# Substitutions in a minibinder against a Flavobacteriales ASCH domain-containing protein

The target is an ASCH domain-containing protein from Flavobacteriales.

Target sequence: MKVLTLQIKRHFLEQILSGEKTDEFRDILPKNEKKYCKIVLHEDDNTYEVTEVVKYDAIRFFNGYKTDRPEVLIEIKNAFVDFEVDEEGVIEWEMEDGTIYPICCMVYQLGKVLERKNI

Starting binder sequence: MKEKYKILGVYDNKKRYMIAVKVTKGDDVEYKLIVIDKKTKKIVEVDMHRDGFRELKNKISLEELLKKLSQ

A model of the two together, with the target as the first chain:
Amino acid sequence: MKVLTLQIKRHFLEQILSGEKTDEFRDILPKNEKKYCKIVLHEDDNTYEVTEVVKYDAIRFFNGYKTDRPEVLIEIKNAFVDFEVDEEGVIEWEMEDGTIYPICCMVYQLGKVLERKNI
Amino acid sequence: MKEKYKILGVYDNKKRYMIAVKVTKGDDVEYKLIVIDKKTKKIVEVDMHRDGFRELKNKISLEELLKKLSQ
Repeated sequence: MKVLTLQIKRHFLEQILSGEKTDEFRDILPKNEKKYCKIVLHEDDNTYEVTEVVKYDAIRFFNGYKTDRPEVLIEIKNAFVDFEVDEEGVIEWEMEDGTIYPICCMVYQLGKVLERKNI
Repeated sequence: MKEKYKILGVYDNKKRYMIAVKVTKGDDVEYKLIVIDKKTKKIVEVDMHRDGFRELKNKISLEELLKKLSQ
């Protein structure tokens, strides 16, 4: 089982446990793209393709850094990249190093709670 | 509970102006990016889930942006 480990605020962790929060969002940037996926720009028609989504089976959420920190392991039902778009297509921004990159996030649809500790 | 807004940066990209905003709602902090298309002037608000806007190119002042928009 491949597990993605993330920090989260207690409020959102409580929402996950109550079922109020069903999706988790993480910004995708050039520096962290490999953690989540692989995105390819097709220059001939200026379209973005997600050629790979890193397969995680579950997320292990931690709240804090203490040894007795709250911890929840939760199933991932589905994962996909969500691109921000306007009338002209995918919205892009310029990174400090000159890289042009799409504004997008990783969406994890959450499933059942597998483990919980200190919460 | 009142929201507090702080402009973290203003950016002049090739096709778009961008304004990074920190929104504080009590103990919670949210980041938003206000994207202004230079051609159409239409505005899109993007929820940012991290602070990646710190890596954006061509930081300018709010005063500079207002001047550019008035042209």

All structures and binding outcomes described here are computed predictions, not experimental measurements.

## Design 1: binder positions 13 and 37

Carrying glutamine in place of Asn13 and asparagine in place of Asp37, the binder is predicted to bind far more readily than the starting sequence, and becomes the current lead. Asp37 sits on the third strand near the like charges of target Asp86 and Glu88, whereas neutral asparagine hydrogen-bonds to both. Gln13 preserves a hydrogen bond to the backbone of target Glu94. Relief of repulsion plausibly contributes, although neither substitution is tested alone.

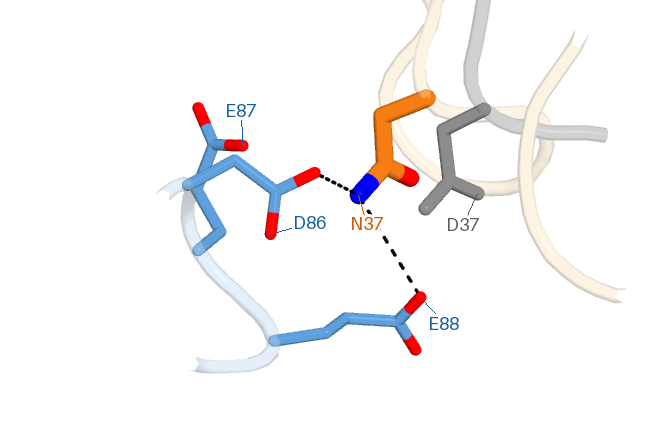
Asparagine (orange) in place of binder Asp37 (gray), with target Asp86, Glu87 and Glu88 (blue). Dashes in these pictures mark polar contacts in a single prediction; the text goes by what most predictions agree on, which may be fewer bonds.

## Design 2: binder positions 15, 37 and 44

Benchmarked against the current lead, the variant with leucine in place of both Lys15 and Asn37 and phenylalanine in place of Val44 ranks far lower for predicted binding. Leu37 rests against target Glu88 but cannot supply asparagine's hydrogen bonds, and Phe44, on the fourth strand, loses valine's contact with target Ile91. Either loss could matter, while loop position 15 remains peripheral.

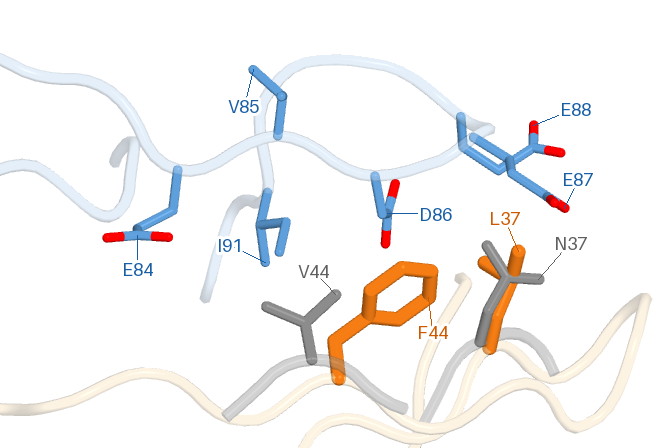
Leucine and phenylalanine in place of binder Asn37 and Val44, with target Asp86, Glu88 and Ile91.

## Design 3: binder positions 13 and 35

Following introduction of histidine in place of Gln13 and isoleucine in place of Val35, the modelled complex is less stable than the current lead's. His13 still hydrogen-bonds to the backbone of target Glu94 and also reaches target Trp93, while Ile35 stays against target Ile91. Elsewhere, binder Lys57 loses its salt bridge to target Glu94, a possible indirect cost.

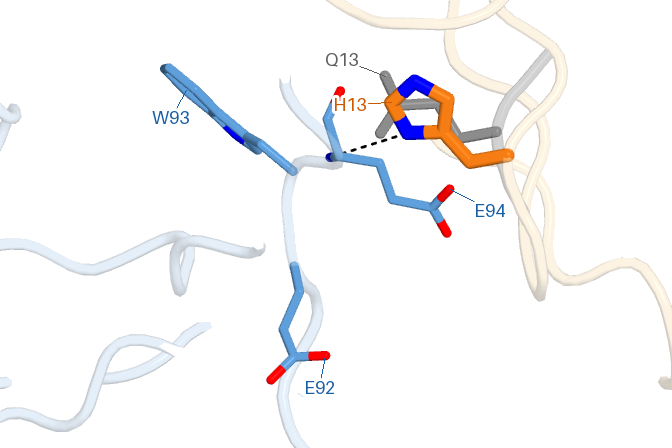
Histidine in place of binder Gln13, with target Glu92, Trp93 and Glu94.

## Design 4: binder positions 48 and 49

With phenylalanine in place of both Met48 and His49, the binder is expected to rank alongside the current lead, which is retained. In this loop, Phe48 adds target Asp27 and Ile103 to its contact with Trp93. Phe49 keeps target Phe25 and a backbone hydrogen bond, but gives up packing against target Asp27 and Cys105. The gains and losses may cancel.

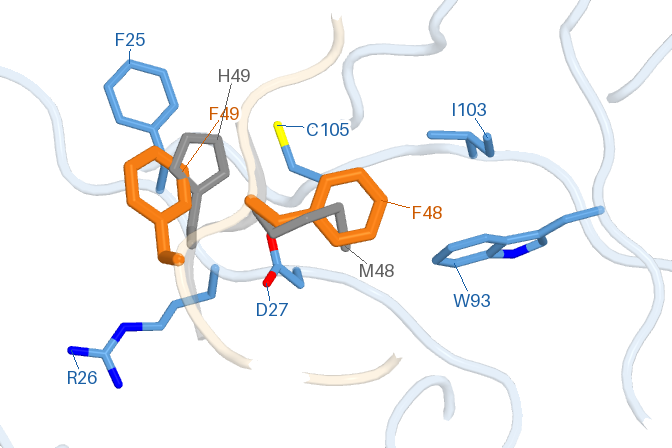
Phenylalanine in place of binder Met48 and His49, with target Phe25, Asp27, Trp93, Ile103 and Cys105.

## Design 5: binder positions 40, 47 and 54

Swapped into the current lead, alanine in place of Thr40, arginine in place of Asp47 and phenylalanine in place of Arg54 boost predicted binding, and all are carried forward. Arg54 meets only Leu29 of the target, whereas Phe54 also covers its Trp93 and Met95, a hydrophobic surface likely to suit an uncharged ring. Ala40 stays against target Glu87, and position 47 remains marginal. Their individual contributions are unresolved.

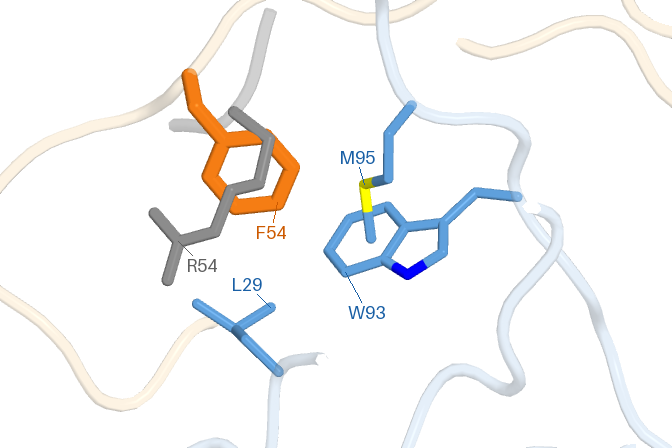
Phenylalanine in place of binder Arg54, with target Leu29, Trp93 and Met95.

## Design 6: binder positions 47 and 55

Where methionine stands in place of Arg47 and tyrosine in place of Glu55, predicted affinity slips below the current lead's. Met47 loses a glancing contact with target Phe12, while Tyr55 gains a main-chain hydrogen bond to target Glu96. The cost may lie nearby, as binder His49 and Leu56 separate from target Cys105 and Met95, respectively.

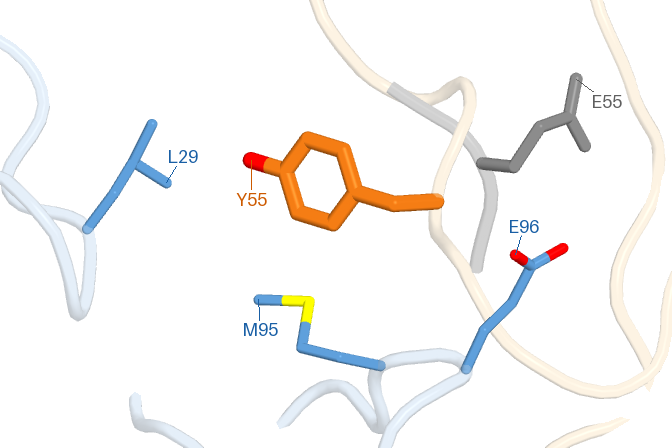
Tyrosine in place of binder Glu55, with target Leu29, Met95 and Glu96.

## Design 7: binder positions 35, 50 and 56

Given tryptophan in place of Val35, lysine in place of Arg50 and tyrosine in place of Leu56, the binder is predicted to bind far less readily than the current lead. Trp35 extends beyond target Ile91 to Glu92, Trp93 and Ile103, but binder Met18 loses target Trp93. Lys50 only grazes target Asp27, and Tyr56 keeps leucine's partners. The larger rings may crowd existing packing.

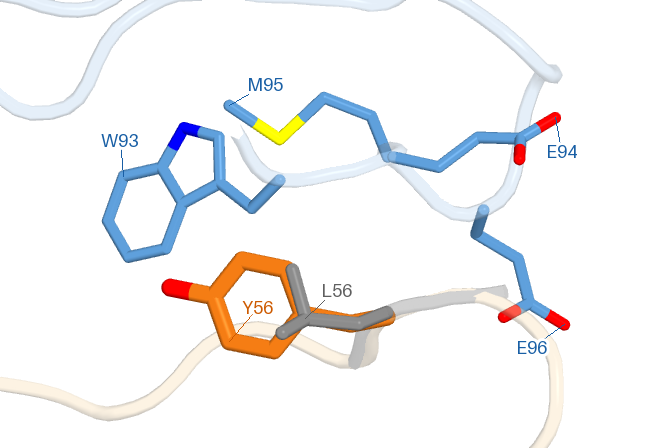
Tyrosine in place of binder Leu56, with target Trp93 through Glu96.

## Design 8: binder position 44

Compared with the current lead, the variant with lysine in place of Val44 ranks about equally for computed binding and is not adopted. Lysine maintains contact with target Ile91, adding a salt bridge to target Glu84 and a hydrogen bond to the backbone of target Val85. Binder Lys42 meanwhile loses its salt bridge to target Glu87, perhaps offsetting these gains.

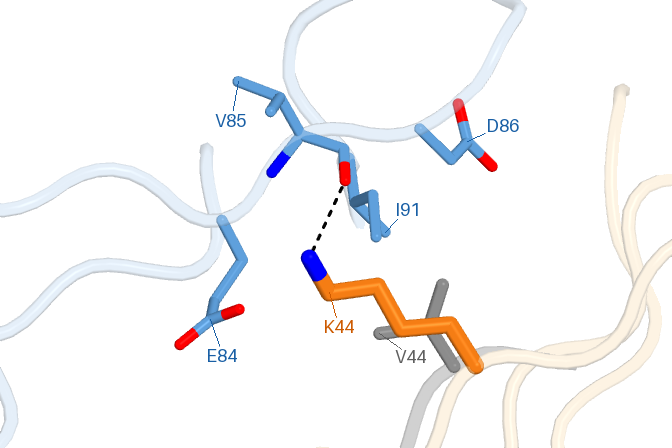
Lysine in place of binder Val44, with target Glu84, Val85 and Ile91.

## Design 9: binder positions 16, 18 and 33

After valine is put in place of both Arg16 and Met18, and isoleucine in place of Leu33, the modelled complex is far less stable than the current lead's. On the second strand, Val16 touches target Ile103, forfeiting arginine's salt bridge to target Asp86 and packing against Ile91. Val18 and Ile33 still meet target Trp93, but the binder shifts and its Asn37 loses a hydrogen bond. These compact, branched side chains may lack the reach to hold the earlier arrangement.

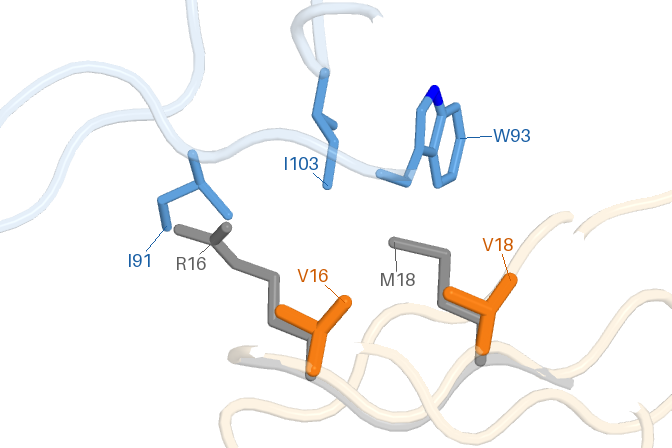
Valine in place of binder Arg16 and Met18, with target Ile91, Trp93 and Ile103 and the previous binder superposed on the new pose.

## Design 10: binder position 50

With valine in place of Arg50, the binder is expected to rank below the current lead. Both loop residues lie against target Asp27, and valine adds a hydrogen bond to it through the backbone, so the contacts do not explain the decline. Removing a positive charge near an acidic residue is one possible cause.

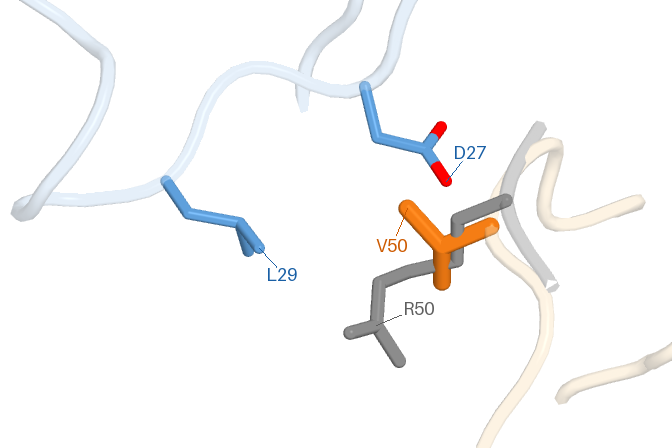
Valine in place of binder Arg50, with target Asp27 and Leu29.

## Design 11: binder positions 37 and 56

Introduced into the current lead, leucine in place of Asn37 and methionine in place of Leu56 impair predicted binding. Leu37 lies along target Asp86, Glu87 and Glu88 without the hydrogen bond to Asp86, and Met56 keeps target Trp93 but loses Met95. As in design 2, a nonpolar side chain among carboxylates may be unfavorable, though its effect is again not isolated.

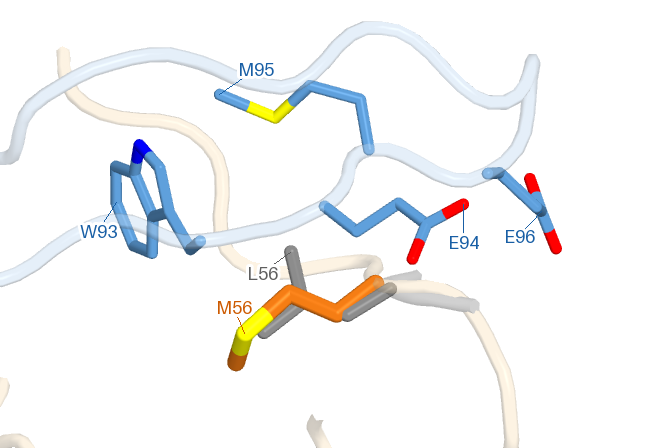
Methionine in place of binder Leu56, with target Trp93 through Glu96.

## Design 12: binder position 37

Where serine stands in place of Asn37, predicted affinity is roughly preserved, and the current lead is kept. Serine hydrogen-bonds to target Glu87 instead of Asp86, while binder Lys42 loses its salt bridge to that glutamate. This acidic loop appears to accept either small, neutral hydrogen-bond donor.

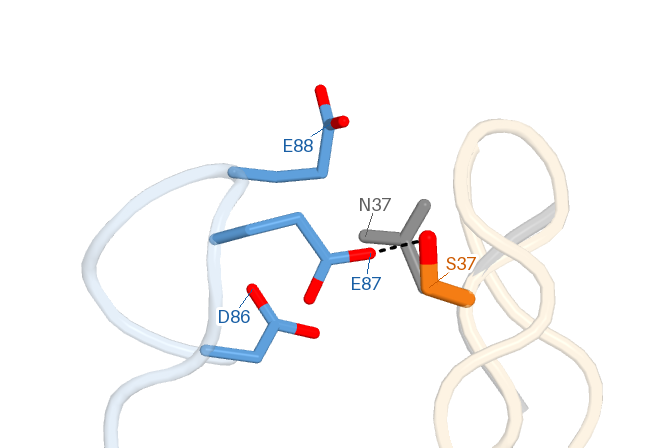
Serine in place of binder Asn37, with target Asp86, Glu87 and Glu88.

## Design 13: binder positions 16 and 56

Bearing lysine in place of Arg16 and glutamate in place of Leu56, the binder is predicted to bind far less readily than the current lead. Lys16 forms salt bridges to target Asp86 and Glu88 but leaves Ile91. Glu56 trades packing against target Trp93 and Met95 for a backbone hydrogen bond to Glu96. The new polar contacts apparently fail to compensate for the lost hydrophobic ones.

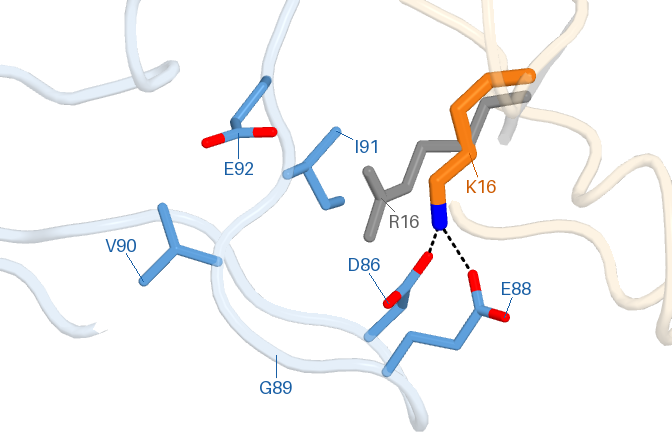
Lysine in place of binder Arg16, with target Asp86, Glu88 and Ile91.

## Design 14: binder positions 48, 51 and 56

Set against the current lead, the variant with lysine in place of Met48, serine in place of Asp51 and proline in place of Leu56 ranks far lower for predicted binding. Lys48 leaves target Trp93 for a salt bridge with target Asp27, and Pro56 retains target Trp93 but not Met95. Position 51 scarcely engages the target in either form. Thinner hydrophobic coverage is a plausible cause.

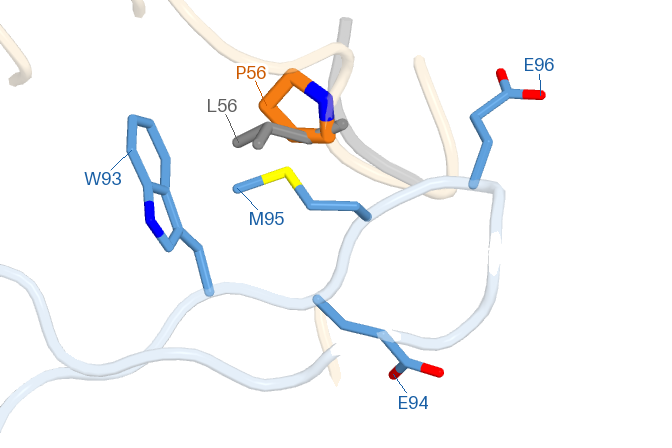
Proline in place of binder Leu56, with target Trp93 through Glu96.

## Design 15: binder position 54

Following introduction of proline in place of Phe54, the modelled complex is more stable, and this design becomes the current lead. Proline covers the same target residues, Leu29, Trp93 and Met95. Binder Arg50 now reaches target Leu29, and binder Glu55 regains a main-chain hydrogen bond to target Glu96 despite their like charges, although binder Leu56 loses target Met95. Proline may favorably constrain the loop while keeping the position nonpolar.

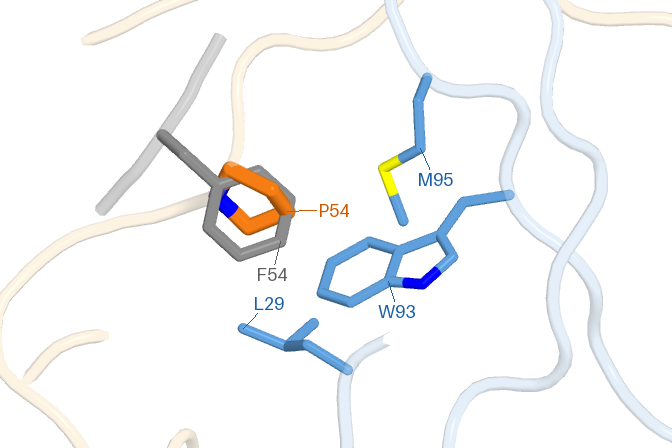
Proline in place of binder Phe54, with target Leu29, Trp93 and Met95.

## Design 16: binder position 13

With arginine in place of Gln13, the binder is expected to rank below the current lead. Arginine gains a salt bridge to target Glu94, but its hydrogen bond to the target backbone moves from Glu94 to Glu92, and binder Met18 parts from target Trp93. These rearrangements may cost more than the charge pair returns.

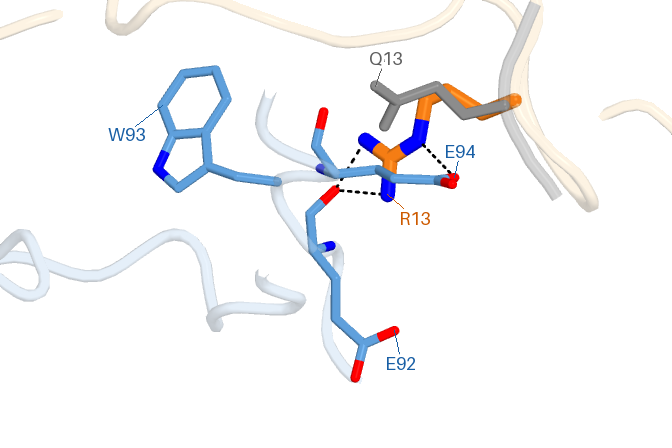
Arginine in place of binder Gln13, with target Glu92, Trp93 and Glu94.

## Design 17: binder positions 39 and 42

Swapped into the current lead, leucine in place of Lys39 and arginine in place of Lys42 leave predicted binding essentially unaltered and are not carried forward. Position 39 only brushes target Glu88 either way, and Arg42 reproduces lysine's packing and salt bridge with target Glu87, suggesting that either basic residue serves.

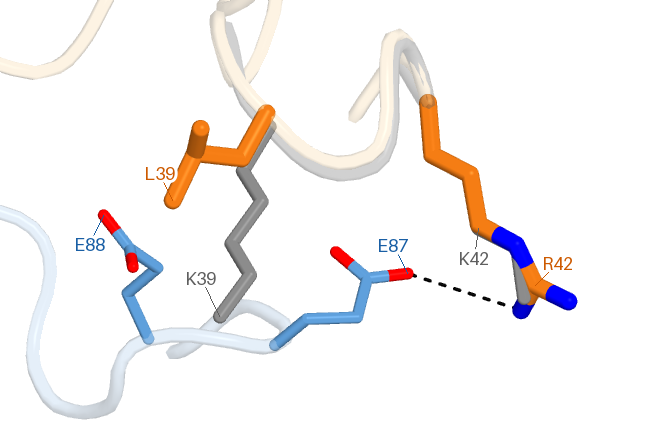
Leucine and arginine in place of binder Lys39 and Lys42, with target Glu87 and Glu88.

## Design 18: binder positions 48, 49 and 56

Where asparagine stands in place of both Met48 and Leu56, and tyrosine in place of His49, predicted affinity falls far below the current lead's. Neither asparagine maintains packing against target Trp93. Tyr49 reaches that ring but loses target Phe25 and Cys105, along with its backbone hydrogen bond to target Asp27. Short amides probably cover the tryptophan poorly, although the tyrosine may share responsibility.

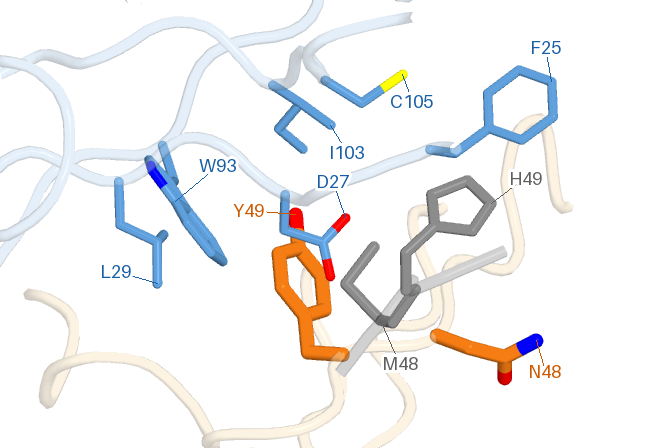
Asparagine and tyrosine in place of binder Met48 and His49, with target Phe25, Asp27, Trp93 and Cys105.

## Final design and target preferences

Design 15 ranks best overall, with predicted binding far above that of the starting binder. It carries Gln13, Asn37, Ala40, Arg47 and Pro54.

Final binder sequence: MKEKYKILGVYDQKKRYMIAVKVTKGDDVEYKLIVINKKAKKIVEVRMHRDGFPELKNKISLEELLKKLSQ

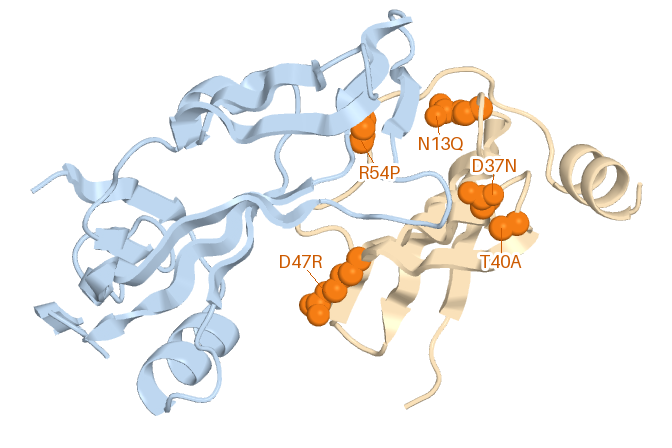
The final complex, with the target in pale blue, the binder in pale orange and side chains differing from the start as orange spheres.

The predictions favor nonpolar coverage of target Trp93 by binder Met18, Leu33, Met48, Pro54 and Leu56, with Val35 and Val44 against target Ile91. Proline at position 54 is the only improvement tested alone. Every design replacing Leu56 ranks lower, though each also carries other substitutions.

Along the target's acidic loop, they favor a neutral donor, asparagine or serine, at binder position 37, and Arg16 spanning target Asp86 and Ile91. Either lysine or arginine serves at position 42, and position 44 tolerates lysine. The preferred binder also holds target Glu94 through Gln13 and Lys57, and target Asp27 through His49 and Arg50.

The predictions disfavor arginine at binder position 13 and valine at 50. Judging from combined substitutions, they also disfavor aspartate or leucine at 37, polar residues at 48 and 56, and new salt bridges gained at the expense of packing against target Ile91 or Trp93.